User: My target is an HTH arsR-type domain-containing protein from Micromonosporaceae: MAGQTFLEADSVAAAALLGAIASPVRWRLLAFLADGATRCVCELQPVAAVPTGLLSYHLRVLREAGLVRATRRGTRVYYTIVADLPEQLHRALPAPGYACADPSVDEAVTR

The starting minibinder is: SEEAELRPSEEDVEFFSRQLFRFMEALGRKFGERSPFLRRYMARSEADRRRQAREMGRIIARVDRARRVAAARQ

Folding the sequences together gives this model.
Amino acid sequence: MAGQTFLEADSVAAAALLGAIASPVRWRLLAFLADGATRCVCELQPVAAVPTGLLSYHLRVLREAGLVRATRRGTRVYYTIVADLPEQLHRALPAPGYACADPSVDEAVTR
Amino acid sequence: SEEAELRPSEEDVEFFSRQLFRFMEALGRKFGERSPFLRRYMARSEADRRRQAREMGRIIARVDRARRVAAARQ
């Protein structure tokens, strides 16, 4: 088995997720995308309420953390929420209900 | 003091808790049938979901505070 037995990924992934969501601007963007719609940058600008360069930075942080997907359609870039974000949050942020025999947790730990 | 600087305000905790709760509820209602995790999450009582959002929101607020303090020192 050439796989990694070192479980560093769980801790690193949790830290990256927390860094990405610990921002009021990024949380406003995520909340706006939470209905699952695909939104263009023009729709995200007023929600973020920051200059264009900072919006680009915040969207890059979310995309690199795997929380949103970017798709180019013609000259426009569109963003949508990644469907497994709620699972990532519960994996990274322990809570009383997390230990209730969720099989997906075991799969994440072994990888 | 650094200890006081790292403690998030109650207002920040409430903000992140509220946003997280709204976010999870919106995804649960929209995608609950397509996600086994969200189905199980929405099957929990609302009180449990709110409590979890507050616990998670507190963690997020602490991380946000720590990052702001670090940025201010640069």

How does it sit?

Model: All structures and outcomes here are computed, not measured. In the binder's second helix, Phe15 and Phe16 meet target Pro24, Gln19 and Leu20 lie against target Trp27, and Phe23 and Leu27 cover a nonpolar patch around target Ala34. Phe37, in the third helix, rests on target Pro86, Glu87 and His90. The fourth helix runs from target Pro96 and Leu93 across to Ala22 and Leu18.

User: What does F37K do?

Model: It gives a far poorer predicted binder, with no reliable placement on the target. Charged, flexible lysine probably cannot replace the flat ring lying against target Pro86 and His90.

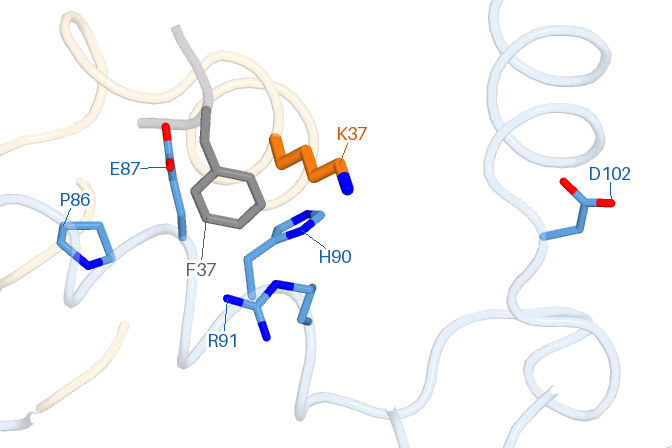
F37K near target Pro86, Glu87 and His90, with the old side chain gray, the new one orange and target residues blue. Throughout, dashed lines are the polar contacts of just the one model drawn; the text goes by what most predictions agree on, which may be fewer bonds.

User: And M24R?

Model: Predicted binding is greatly reduced. Binder Met24, in the second helix, touches target Pro86, whereas the arginine variant finds no convincing position. A charge may be unwelcome beside that nonpolar ring.

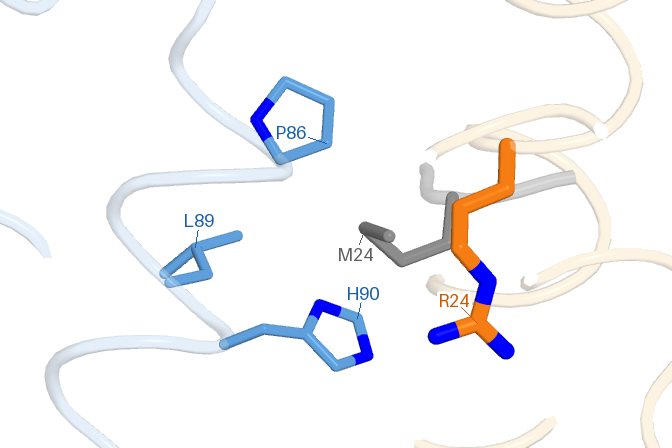
M24R overlaid on the earlier pose, near target Pro86, Leu89 and His90.

User: How about F37L?

Model: It comes out far behind in the prediction. How this variant docks is uncertain, even though leucine is hydrophobic. This suggests that the surface around target Pro86 and His90 needs phenylalanine's size or shape.

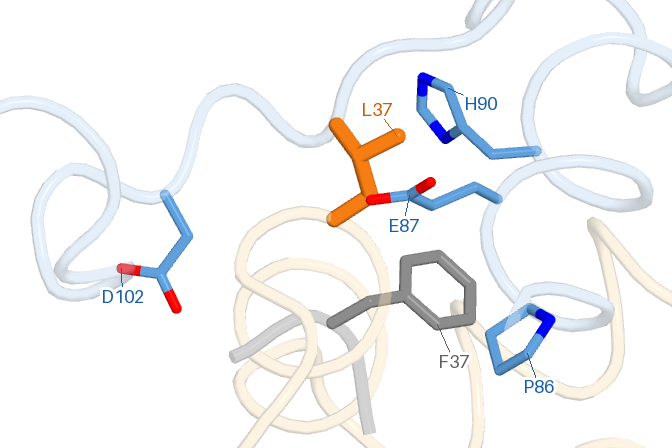
F37L beside target Pro86, Glu87 and His90.

User: What happens with F16Y/L20G?

Model: Predicted binding is improved, making this the running best. In the second helix, Phe16 touches target Ser23 and Pro24; tyrosine meets Ala22, Ser23 and Trp27 and hydrogen-bonds to the Ser23 backbone. Glycine gives up most of binder Leu20's contact with target Trp27, perhaps making room. Elsewhere, binder Phe15 reaches that tryptophan, while Gln52 loses its hydrogen bond to target His90. Neither substitution can be credited alone.

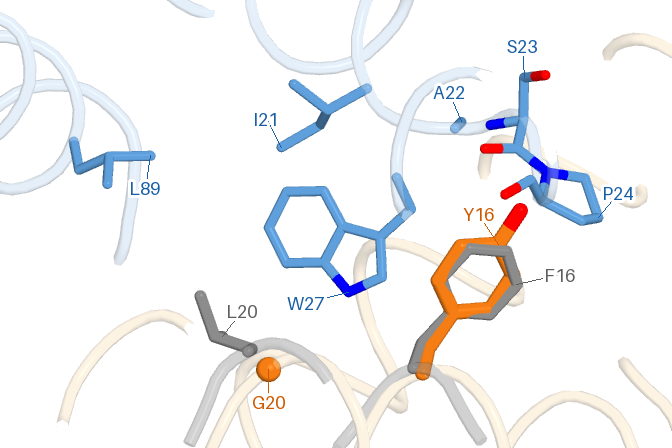
F16Y/L20G with target Ala22, Ser23, Pro24 and Trp27.

User: And adding A26M/V63Y?

Model: That is expected to be a much weaker binder. In the second helix, Met26 keeps alanine's contact with target Ala34 and adds Asp35. In the fourth, Tyr63 keeps valine's contact with target Leu18 but trades Ala22 for Gly19. Either may be too bulky for its site.

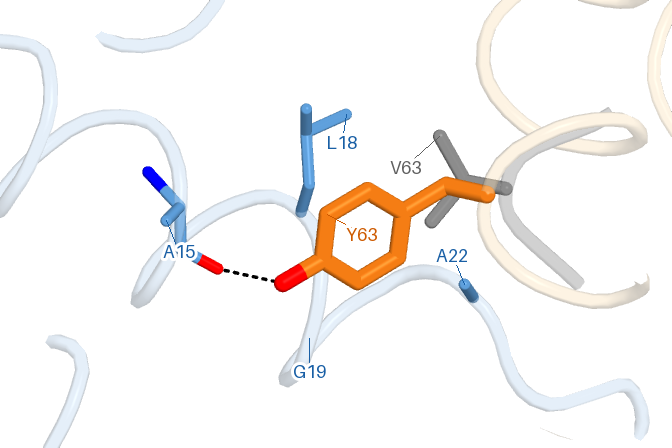
V63Y near target Leu18, Gly19 and Ala22.

User: What about Q52Y?

Model: It comes out far ahead in the prediction and is carried forward. In the running best, Gln52 of the fourth helix has no lasting contact. Tyrosine hydrogen-bonds to the backbone of target Pro94 and lies against Pro96. Aromatic rings pair well with proline, so it plausibly anchors this loop.

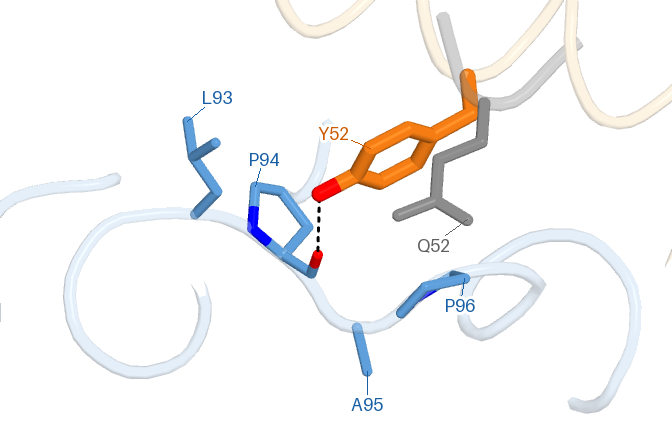
Q52Y beside target Pro94 and Pro96.

User: How does R67Q fare?

Model: Predicted binding is about the same, so Arg67 stays. This fourth-helix arginine touches target Gly19 near the like-charged Arg26. Glutamine removes that charge pairing and hydrogen-bonds to the backbone of target Gly19 and Ala22, yet these changes bring no evident benefit.

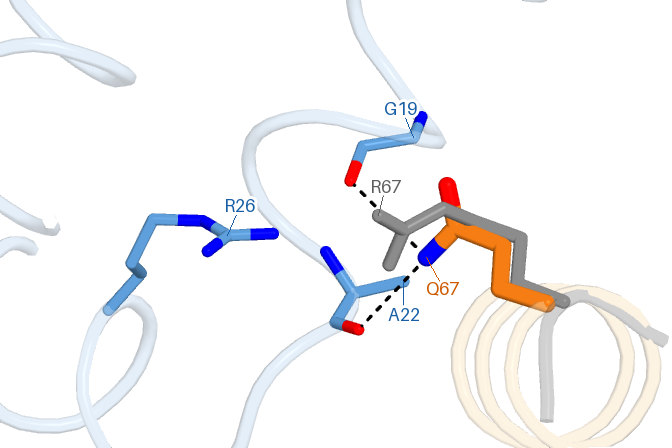
R67Q with target Gly19, Ala22 and Arg26.

User: And F37Q/R67V?

Model: The pair is expected to reduce affinity. Binder Phe37 now spans target Leu89, His90 and Pro96, of which glutamine keeps only His90. Val67 loses the contact with target Gly19. Given the other substitutions at 37, the missing ring is the likelier cause.

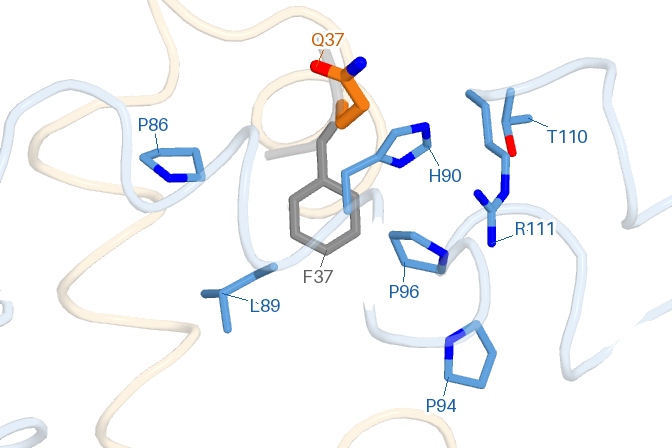
F37Q near target Leu89, His90 and Pro96.

User: What does L27D do?

Model: It makes a far poorer predicted binder. Binder Leu27 sits against target Ala34, and with aspartate no dependable complex emerges. Burying a carboxylate on this nonpolar surface is probably costly.

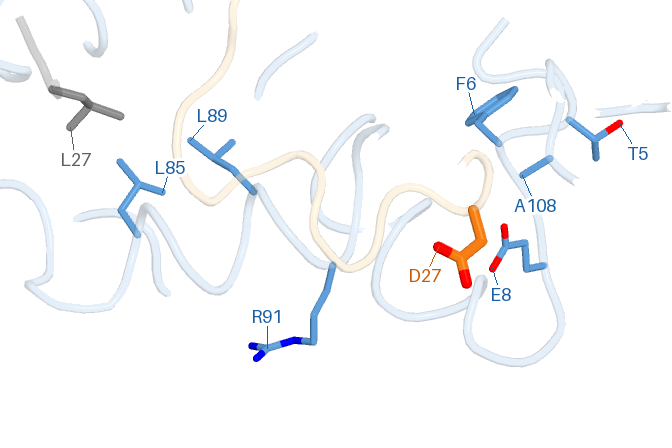
L27D overlaid on the earlier pose, with target Leu85 and Leu89.

User: How about Y16F/D64Y?

Model: The prediction is essentially level, and neither is kept. Binder Phe16 loses the hydrogen bond to target Ser23 and the contact with Ala22, but still meets Ser23, Pro24 and Trp27. In the fourth helix, Tyr64 extends aspartate's contact with target Ala22 to Ser23 and Pro24. The effects may be small or may cancel.

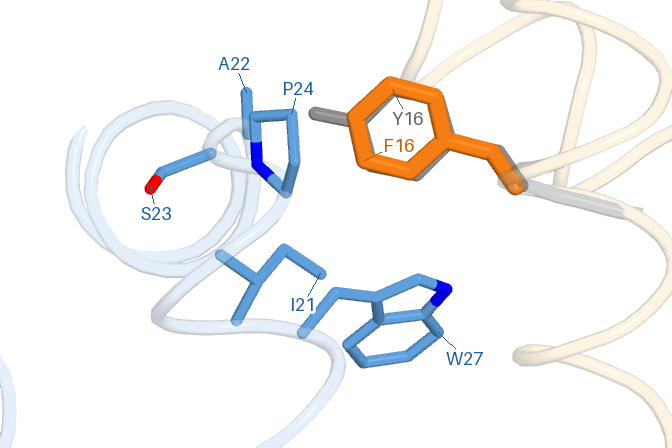
Y16F beside target Ser23, Pro24 and Trp27.

User: And Q19T/F23V?

Model: This is a better predicted binder and becomes the running best. Binder Thr19 touches target Trp27, as glutamine does. Val23 retains target Trp27 and Ala31 but gives up phenylalanine's reach to Leu30, Ala34, Leu85 and Leu89. The contacts do not explain the gain; smaller side chains might let the second helix settle more comfortably.

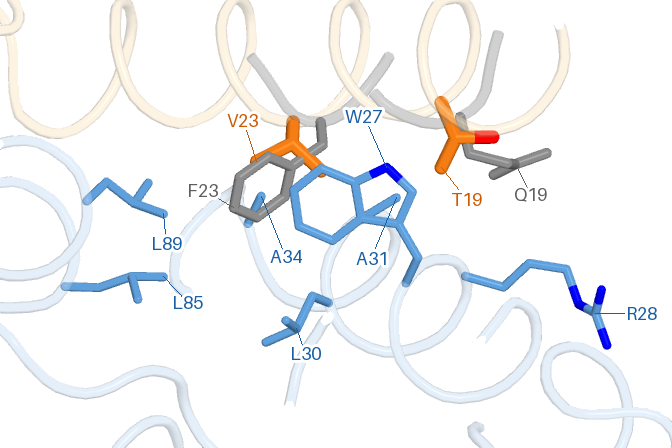
Q19T/F23V with target Trp27, Leu30, Ala31 and Ala34.

User: What happens with T19I/R67S?

Model: Predicted binding is practically unchanged, so the running best stands. Isoleucine, branched like threonine, still touches target Trp27. Serine loses arginine's contact with target Gly19, again suggesting that position 67 contributes little.

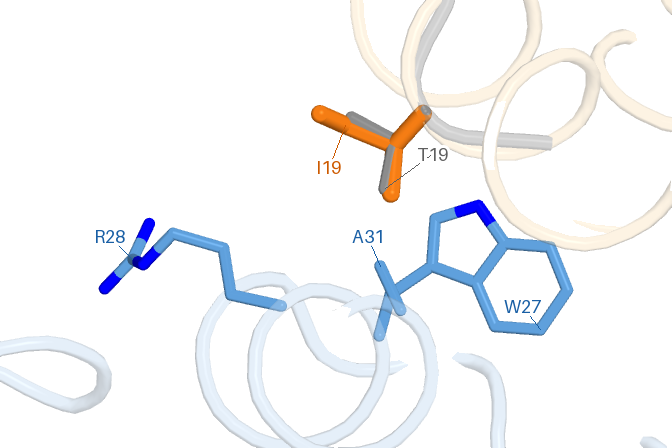
T19I near target Trp27, Arg28 and Ala31.

User: And K30H?

Model: It comes out about even in the prediction and is not retained. Lys30, in the binder's second helix, touches target Asp35. Histidine also reaches Gly36, and this loop seems to accept either.

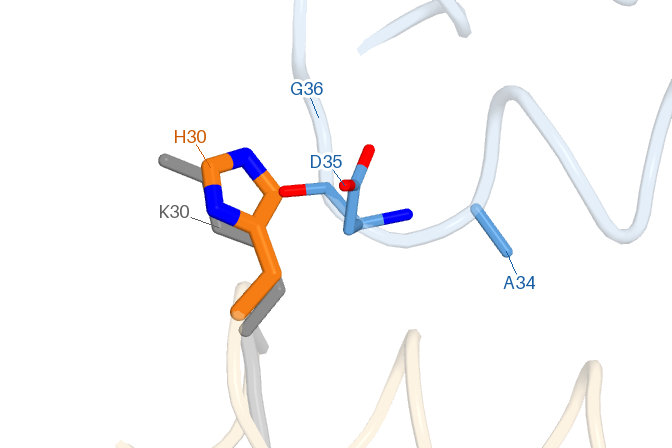
K30H beside target Ala34, Asp35 and Gly36.

User: How does F15V/L27F do?

Model: It is expected to be a weaker binder. Valine loses binder Phe15's hold on target Pro24, Trp27 and Arg28. Binder Phe27 keeps leucine's contacts with target Ala34 and Leu85 and adds Ile81, Ala83 and Pro86. The lost ring at 15, crowding at 27, or both could be responsible.

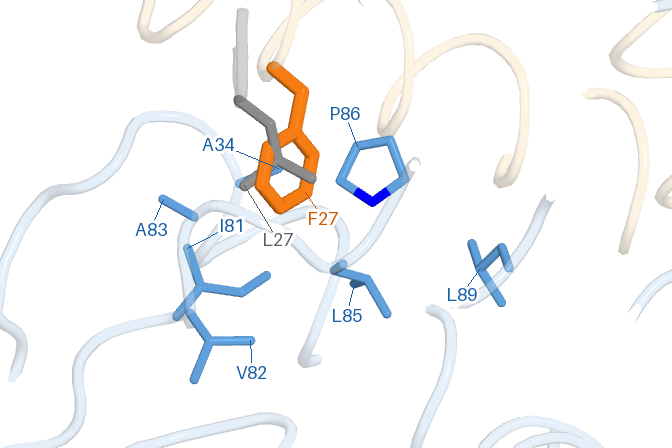
L27F among target Ala34, Ile81, Ala83, Leu85 and Pro86.

User: What about I60W?

Model: Predicted binding is sharply reduced. Ile60, in the fourth helix, fits against target Ile21, Ala22 and Trp27; tryptophan exchanges Ala22 for Leu93. Target Trp27 also loses its contact with binder Met56 and its hydrogen bond to the backbone of binder Tyr16. The large ring probably disturbs its neighbors.

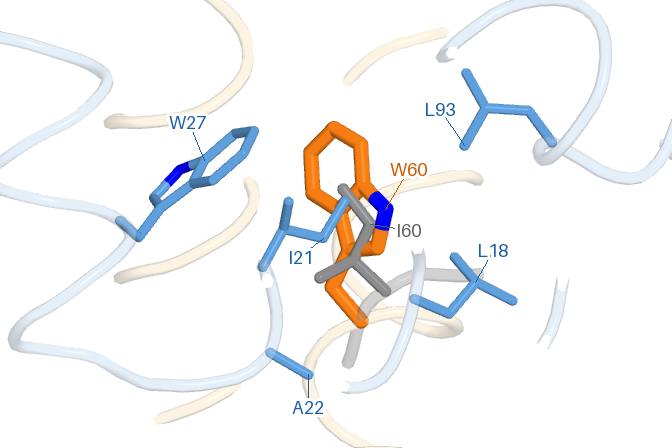
I60W with target Ile21, Ala22, Trp27 and Leu93.

User: And F15M/Y52L?

Model: This variant comes out behind in the prediction. Methionine keeps target Pro24 but loses Trp27 and Arg28. Leucine shifts to target Gly97 and Tyr98, giving up the Pro94 hydrogen bond and the Pro96 contact. Both aromatic losses may contribute.

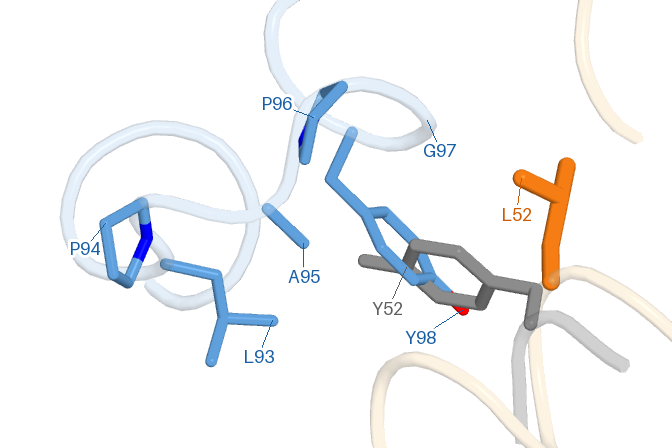
Y52L near target Pro94, Pro96, Gly97 and Tyr98.

User: What does L27W/Y41F do?

Model: It is expected to reduce affinity. The new tryptophan reaches beyond target Ala34 and Leu85 to Ile81, Pro86 and Leu89. In the third helix, Phe41 loses tyrosine's contact with target Pro96. Excess bulk or the missing hydroxyl could explain the result.

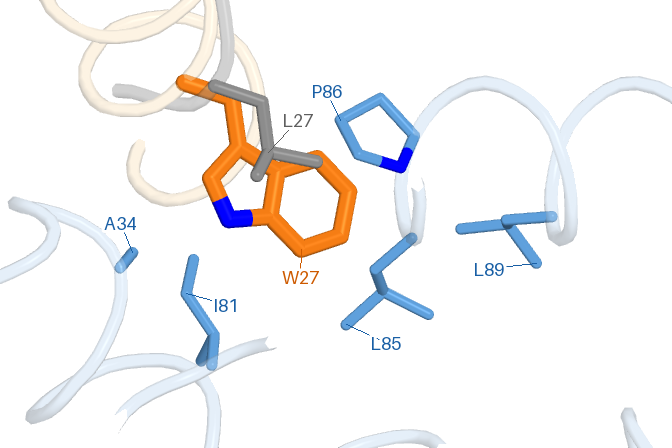
L27W among target Ala34, Ile81, Leu85, Pro86 and Leu89.

User: Which design is best overall?

Model: The one carrying F16Y/Q19T/L20G/F23V/Q52Y, a far better predicted binder than the start, with a confidently modelled interface: SEEAELRPSEEDVEFYSRTGFRVMEALGRKFGERSPFLRRYMARSEADRRRYAREMGRIIARVDRARRVAAARQ

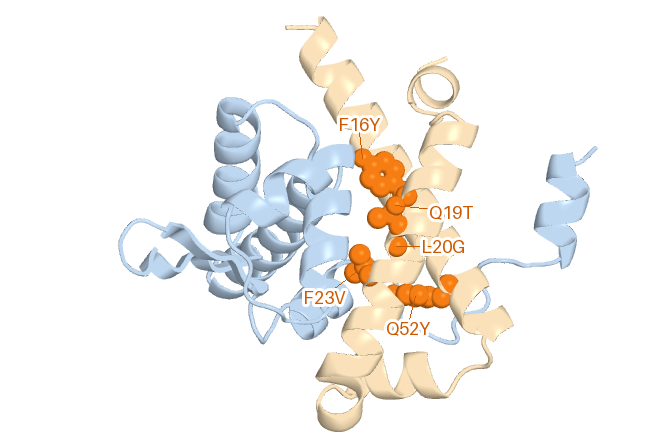
The final complex, with the target pale blue, the binder pale orange and side chains changed from the start as orange spheres.

User: So what does this target want from a binder?

Model: The predictions favor aromatic rings around target His90 and the proline-rich loop beyond it. The clearest cases are binder Phe37 and Tyr52, the latter also bonding to the loop's backbone. Around target Pro24 and Trp27, they favor rings at binder positions 15 and 16, with Gly20, Val23 and a branched residue at 19, although that evidence comes from paired substitutions. Medium-sized aliphatic side chains suit binder position 27, against target Ala34 and Leu85, and position 60, against target Ile21 and Ala22. Binder positions 30 and 67 appear tolerant.

The predictions argue against charges like those tried at binder positions 24, 27 and 37, against removing the ring at 37, and against tryptophan at 60. Less certainly, they discourage extra bulk at 26, 27 and 63. Touching more of the target does not by itself improve predicted binding.